Side-chain replacements in a nanobody against a Chryseobacterium signal transducing protein

The target was a signal transducing protein from Chryseobacterium: MITYLAVLKKDINFKKLEALLKSKNIKLASHYKTIGVVKLESSIPVSESEFQEYFISVEEEKDNLTI

The starting nanobody, numbered sequentially like the target, was: EVQLVESGGGVVQPGGSLRLSCAASGFTFRRYVMYWYRQAAGIERELIASIDKHGETDYVDSVKGRFTISRDNSENTMYLQMNSLRAEDTGLYYCAKLNVRPRGQPEPSEEGLLVWGQGTLVTVSS

Predicted starting complex, target first:
């Protein structure tokens, strides 16, 4: 299971985003509305290009951070 | 350590201009999307502009055409050029980046999901 933080674009259709995430078996674990960030959980890698309409950026949280 | 330091805030009259800077250290600046947020008194922080690793920008409607975000990867610095300032632009301006942390750590507060600077105060008044 891979965890991501993603920063949302302004004025996106959140219901459509939820539907897209569900269709790809990506769990929307948290929505931090104040700062416009979502936390995602996925069994496969999530690509920024798949969600270009919705996310400014996507960053993976990792089990170990090394140099 | 990761550090973001904003500067360039001040007091200006309506219609004036300011240029904010965000000096970054402790990480590979060119690899990260960078953000500007602002916070007016009594209001939650709001995202106003972003610039990605390739220099592509995005803005909220309230600042489009007046503010320009830019970056200089050789200087590890992001900028926000603010023109045609209005009273509603008054607030504390923060630069930010996502806080990538090891999995399994306790969930941080909402604001801990990003790394923030200390903020620089912009006051637009006569």
């Amino acid at each position: 299971m891979i965890t991501y933080l993603a920063v949302l674009k302004k004025d996106i259709n959140f219901k459509k985003l939820e539907a897209l995430l569900k269709s790809k078996n990506i769990k929307l674990a948290s929505h931090y509305k104040t700062i416009g960030v979502v936390k995602l959980e996925s069994s496969i890698p999530v690509s920024e290009s798949e969600f270009q309409e919705y996310f400014i950026s996507v960053e993976e949280e990792k089990d170990n951070l090394t140099i | 350590e990761v550090q973001l330091v904003e500067s360039g805030g001040g007091v200006v009259q309506p219609g004036g201009s300011l240029r904010l800077s965000c000096a970054a250290s402790g990480f590979t600046f060119r690899r990260y999307v960078m953000y500007w947020y602002r916070q007016a008194a009594g209001i939650e922080r709001e995202l106003i502009a972003s610039i990605d690793k390739h220099g592509e920008t995005d803005y909220v409607d309230s600042v489009k055409g007046r503010f320009t975000i830019s970056r200089d990867n050789s200087e590890n610095t992001m900028y926000l050029q603010m023109n045609s300032l209005r009273a509603e632009d008054t607030g504390l301006y923060y630069c930010a980046k996502l806080n990538v942390r090891p999995r399994g750590q306790p969930e941080p507060s909402e604001e801990g999901l990003l790394v923030w600077g200390q903020g620089t105060l912009v006051t637009v008044s006569s």

All structures and binding effects described here were computed rather than measured.

The first design combined V33H and P102D and was predicted to bind worse than its parent, the starting nanobody. V33 in CDR1 had rested against target S57, while P102 in CDR3 had only grazed target K62. The new complex could not be modelled reliably, so neither replacement could be singled out, and the parent was kept.

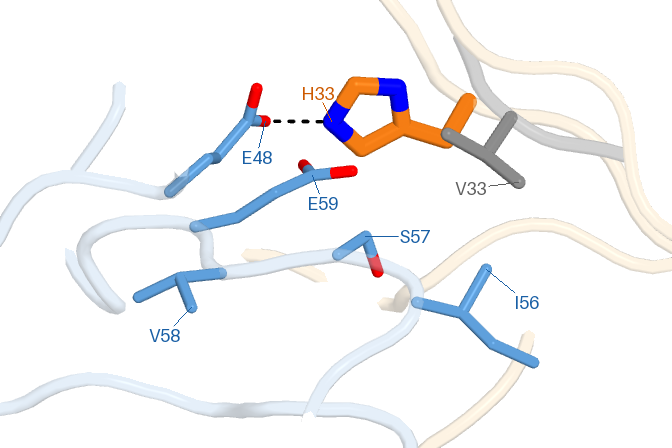
V33H near target I56, S57 and E59, with the old side chain gray, the new one orange and target residues blue. In every panel, a dashed line is a polar contact in that particular model; the text goes by what most predictions agree on, which may be fewer bonds.

Predicted affinity fell with R101N, R103F and E110D, all in CDR3. R101 had formed a salt bridge with target E61, and R103 a backbone hydrogen bond with target K62. E110 had lain against target Y32 and hydrogen-bonded to target T34 and I35. Asparagine cannot keep a salt bridge and aspartate has less reach than glutamate, but without a dependable structure these remained possible causes only.

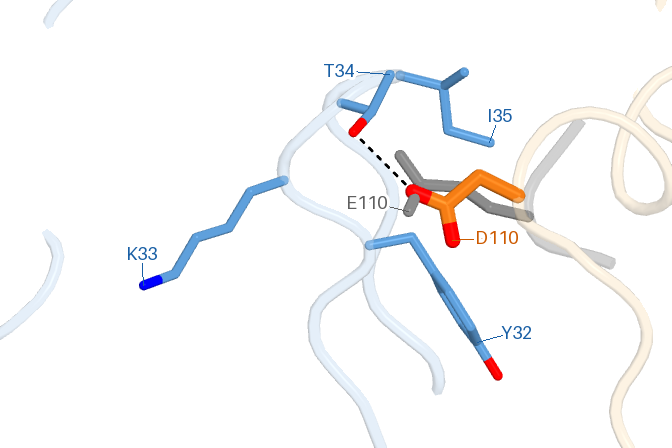
E110D beside target Y32, K33, T34 and I35.

S50W with P102Q left predicted binding about the same, and neither was retained. Tryptophan in CDR2 met target I56 as serine had, gaining no new partner for its bulk. Q102 merely brushed the target loop from K62 to N64.

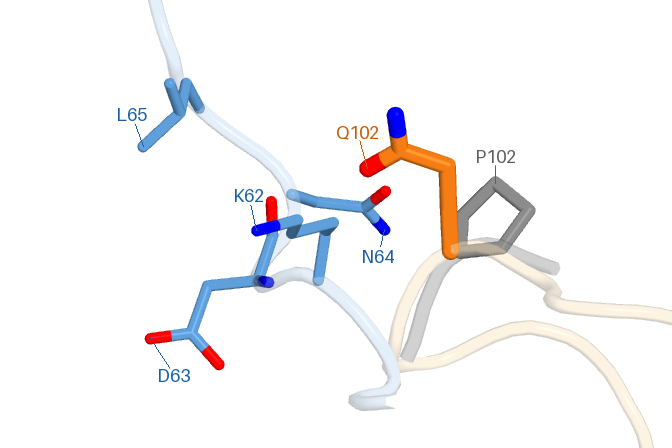
P102Q beside target K62, D63, N64 and L65.

The combination of D52N, D58Y and P102R was computed to be favorable and became the parent. D58 in CDR2 had scarcely reached target K9 and I56, whereas Y58 lay against both and hydrogen-bonded to the backbone of target K10. Tyrosine suits such a site, offering a ring for aliphatic surfaces and a hydroxyl for the backbone. Binder L47 also took over from S50 against target I56, and binder D61 no longer sat near the like-charged target D11. N52 made no steady contact and R102 only faint ones, so Y58 was the likeliest contributor, although it was not tested alone.

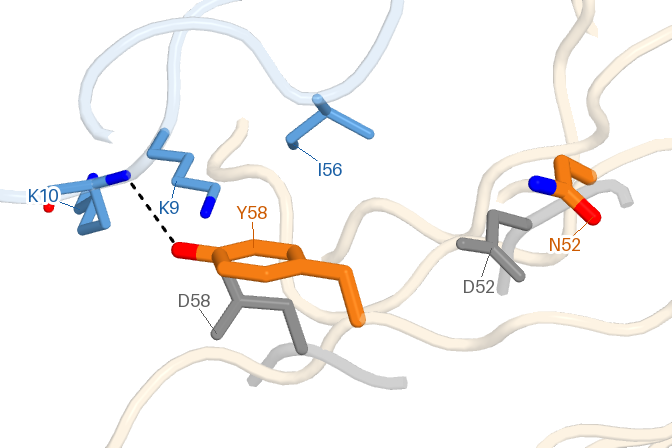
D58Y and D52N with target K9, K10 and I56.

A design carrying Y35D and L114I was predicted to bind worse than this new parent. Y35 had covered target V7 and hydrogen-bonded to target S57, and L114 had touched target I35. No reliable pose emerged, but exchanging an aromatic ring for a short carboxylate beside a valine plausibly cost nonpolar contact.

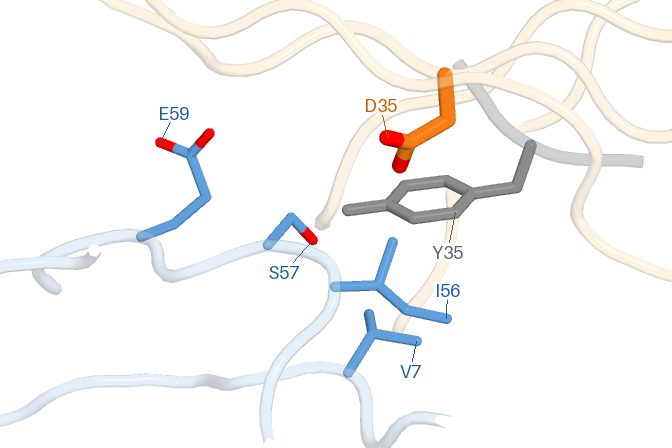
Y35D with target V7, I56, S57 and E59.

Together, V33I and L98G were expected to hurt binding. V33 had contacted target S57, and L98 had spanned target V7 and E59, both in strands. Glycine has no side chain to fill that space and also loosens the backbone, a reasonable explanation that the uncertain model could not confirm.

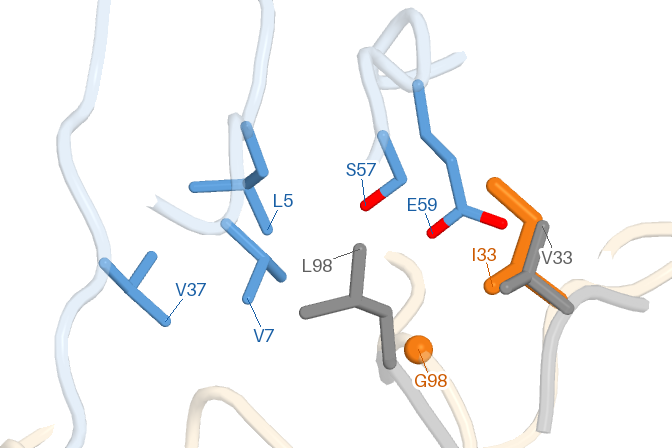
L98G and V33I with target L5, V7, V37, S57 and E59.

Y58E, R103Y and E110D were computed to be unfavorable as a group, and the binder's placement became uncertain. R103 had no steady contact in this parent. Suspicion therefore fell more on losing the Y58 ring from target K9 and I56, or on shortening E110 beside target T34 and I35.

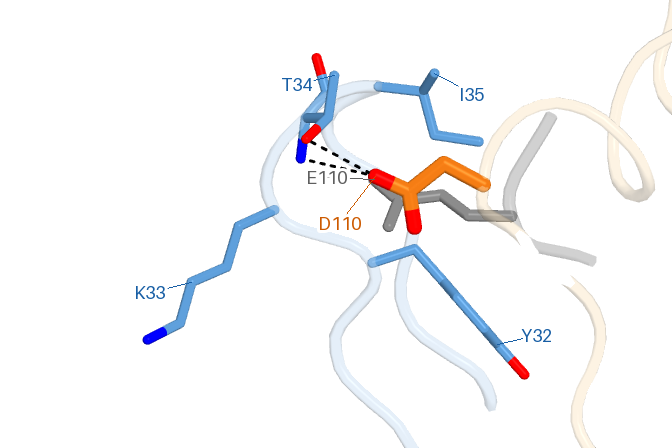
E110D next to target residues Y32 through I35.

With V100Q and R103N, predicted affinity was essentially unchanged, and the parent stayed. V100 had made a backbone hydrogen bond with target K62; Q100 bonded instead to target E59 and the backbone of E60, perhaps an even trade. Position 103 had no lasting contact before or after.

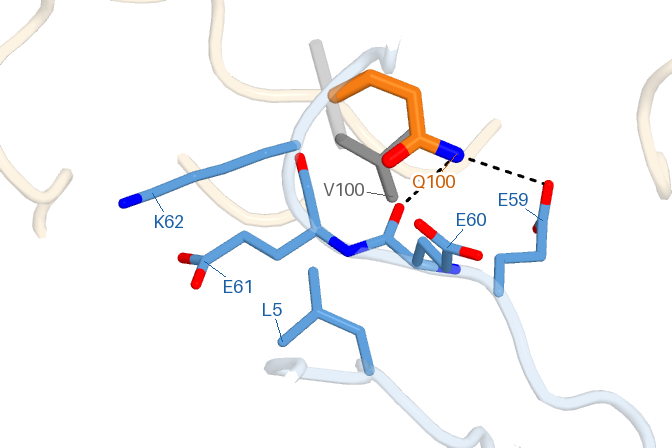
V100Q with target L5 and residues E59 through K62.

The pair R103Y and L113D lowered predicted affinity. R103 had lacked a steady partner, but L113 had occupied a hydrophobic patch formed by target L5, Y32 and I35. The new arrangement was unresolved, although the cost of stripping water from a carboxylate on that patch was a likely cause.

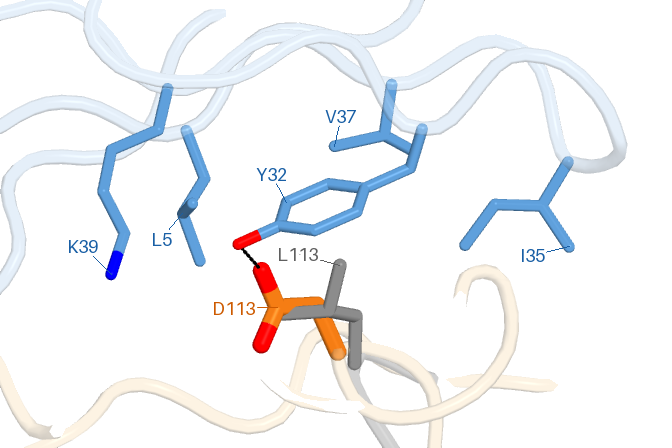
L113D with target L5, Y32, I35, V37 and K39.

Y32A, S50I and L98N gave a nanobody predicted to bind worse, with no trustworthy pose. Binder Y32 and S50 had only skimmed target E59 and I56, respectively, whereas L98 had sat against target V7 and E59. As with glycine earlier, losing the nonpolar leucine side chain may have mattered most.

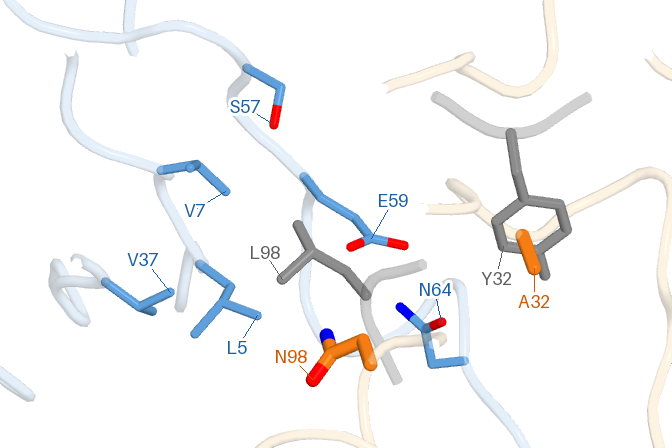
Binder replacements L98N and Y32A with target L5, V7, S57 and E59.

E110R with L114F was computed to be roughly neutral and was not carried forward. Arginine kept a hydrogen bond to target T34 but gave up the glutamate's packing and its bonds to the target backbone. F114 reached target V37 as well as I35, and binder R102 gained contact with target N64. A gain at 114 may have offset a loss at 110.

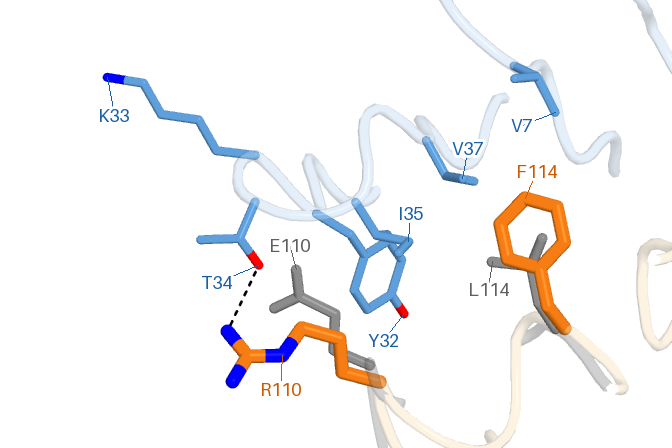
E110R and L114F with target Y32, T34, I35 and V37.

Predicted affinity rose with V100T and R101N, and this design became the parent. T100 preserved the backbone hydrogen bond with target K62 and added contact with target E59 and E60. R101 had by then only grazed target K62, whereas N101 settled against target D63 and N64 and hydrogen-bonded to the latter. Binder R102 gained a salt bridge with target E61, despite approaching the like-charged target K39. Compact, neutral polar side chains appeared to suit this polar stretch, though their separate contributions were unknown.

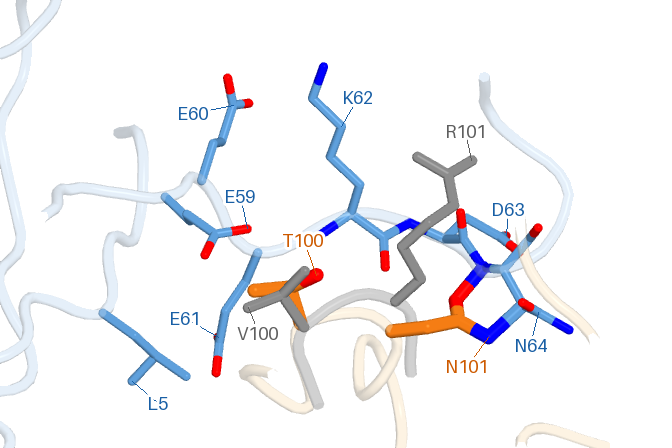
V100T and R101N with target L5 and residues E59 through N64.

A design with Y35D, N101F and L113M was predicted to bind far worse and could not be placed with confidence. It removed the tyrosine that had engaged target V7 and S57 and the amide that had bonded to target N64. Methionine for leucine, against target L5, Y32 and I35, was chemically the mildest of the replacements.

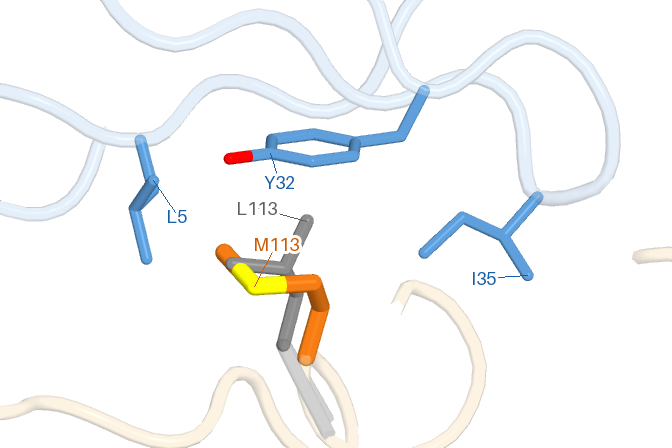
L113M with target L5, Y32 and I35.

Y58T, R103Y and L113F made predicted affinity fall sharply. Threonine was probably too short to reproduce the contacts of Y58 with target K9, K10 and I56. In this parent R103 had bonded to the backbone of target E61, and L113 had covered target L5, Y32 and I35. With no reliable structure, the loss could not be apportioned.

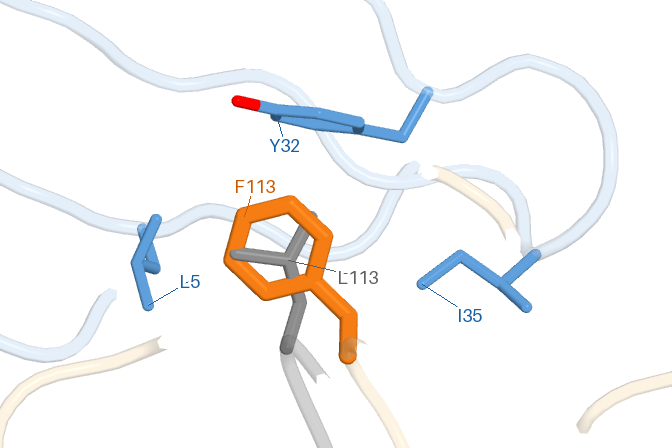
L113F with target L5, Y32 and I35.

L113M together with L114F was expected to help, and both were carried forward. M113 stayed on target Y32 and I35 while losing the leucine's contact with target L5. F114 again extended from target I35 to V37, this time with binder E110 intact. Broader coverage of the hydrophobic patch by the ring was a plausible source of the gain. The result also suggested that L113M had not driven the earlier loss alongside Y35D and N101F.

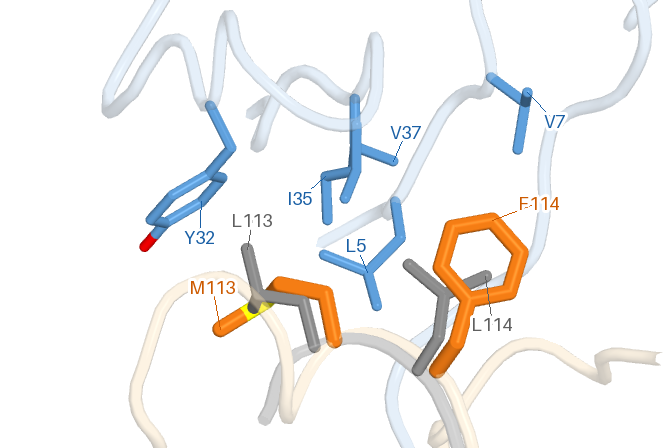
L113M and L114F with target L5, V7, Y32, I35 and V37.

The replacements Y32N and Y58D were computed to be strongly unfavorable. Binder position 32 remained marginal to target E59, but D58 hardly reached target K9 and I56 and lacked the bond to the target K10 backbone. Elsewhere, binder Y37 lost its packing against target I35, and E110 its bond to that residue's backbone. This reversal of D58Y supported the view that the tyrosine helped seat the whole nanobody.

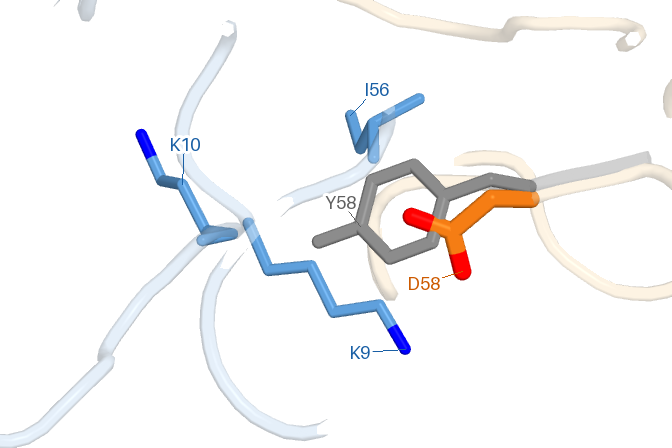
Y58D with target K9, K10 and I56.

Pairing Y58E with E110D produced a large fall in predicted affinity. E58 retained contact with target I56 but not K9 or K10, so an opposite charge near these lysines seemed no substitute for the ring. D110 kept its packing, while its backbone partners shifted from target T34 and I35 to K33 and T34. Binder V33 and Y35 gained contacts with target E59, as binder Y37 and V60 lost packing against target I35 and K10, suggesting a wider shift of the interface.

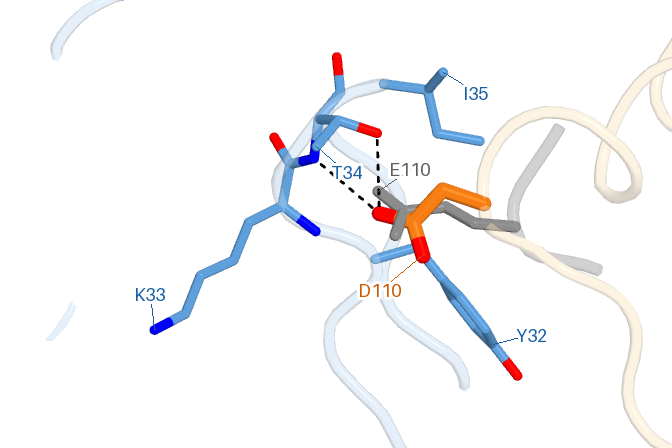
E110D with target Y32, K33, T34 and I35.

With S50W and N101D, the nanobody was predicted to bind far worse. W50 pressed against target I56, while binder Y58 lost its hold on target K9 and K10. N101 had only lightly touched the target's C-terminal residues in this parent, and D101 kept just a trace of contact with target K62. Tryptophan had been tolerated before Y58 arrived, so the two rings may have competed for room near target I56. Repulsion between D101 and the acidic stretch around target D63 was also possible.

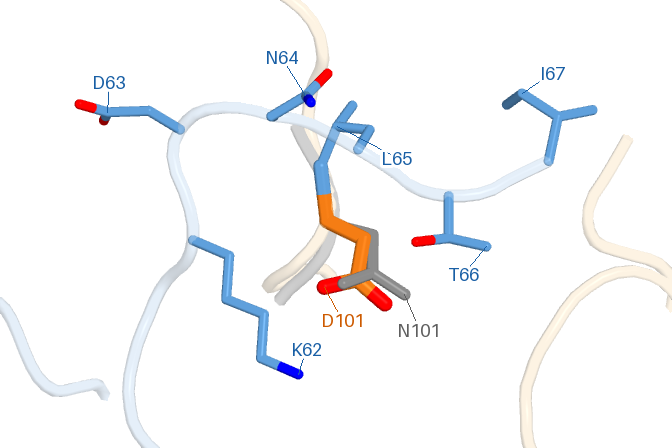
N101D with target residues K62 through I67.

V33T and S109D raised predicted affinity and were retained. T33 lay against target S57 as valine had, and position 109 had no steady contact in either form. Binder T100 gained contact with target L5, but the contacts of the replaced residues did not explain the improvement.

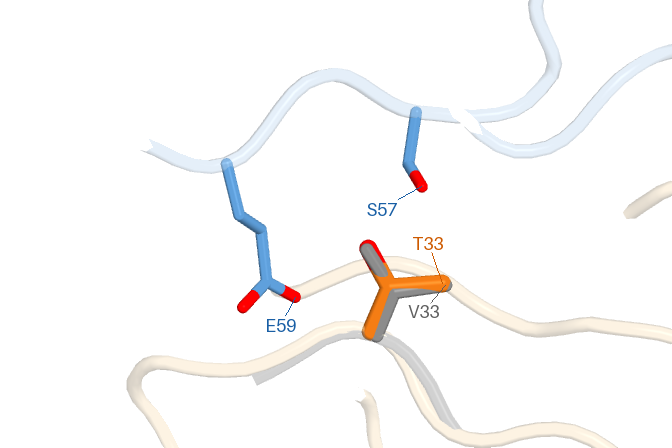
V33T with target S57 and E59.

That design was the best overall. It carried V33T, D52N, D58Y, V100T, R101N, P102R, S109D, L113M and L114F, had a confidently modelled interface, and was predicted to bind far better than the starting nanobody.

Its sequence was: EVQLVESGGGVVQPGGSLRLSCAASGFTFRRYTMYWYRQAAGIERELIASINKHGETYYVDSVKGRFTISRDNSENTMYLQMNSLRAEDTGLYYCAKLNTNRRGQPEPDEEGMFVWGQGTLVTVSS

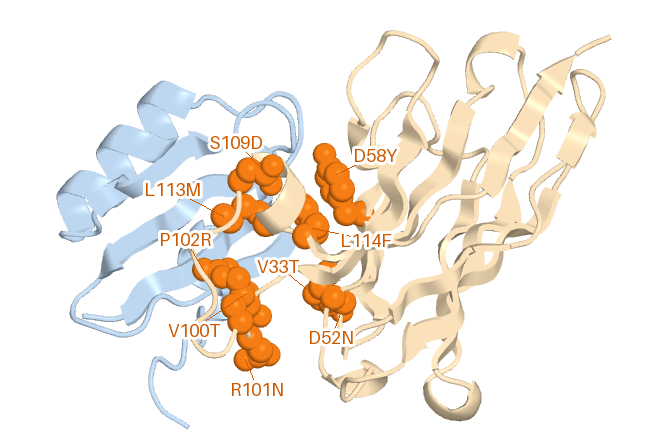
The whole final complex, with the target pale blue, the binder pale orange and side chains that differ from the start as orange spheres.

Taken together, the predictions favored nonpolar cover for the target surface formed by L5, V7, Y32, I35 and V37, supplied by binder Y35, Y37, L98, M113 and F114. They also favored tyrosine at binder position 58, lying against target K9 and I56 and bonded to the K10 backbone. Along target E59 to N64, the preferred combination was compact, neutral polar residues at binder positions 100 and 101, with R102 paired to target E61. Binder E110 supplied hydrogen bonds to the target's T34 and I35 loop, and the unvaried E107 a salt bridge to target K39. Valine or threonine suited binder position 33.

The predictions disfavored designs with acidic residues at binder positions 35, 58, 101 or 113, glycine or asparagine at 98, aspartate at 110, or a bulky residue at 50 alongside Y58. Because replacements always came in groups, these preferences were inferences, with the most consistent support for keeping tyrosine at 58.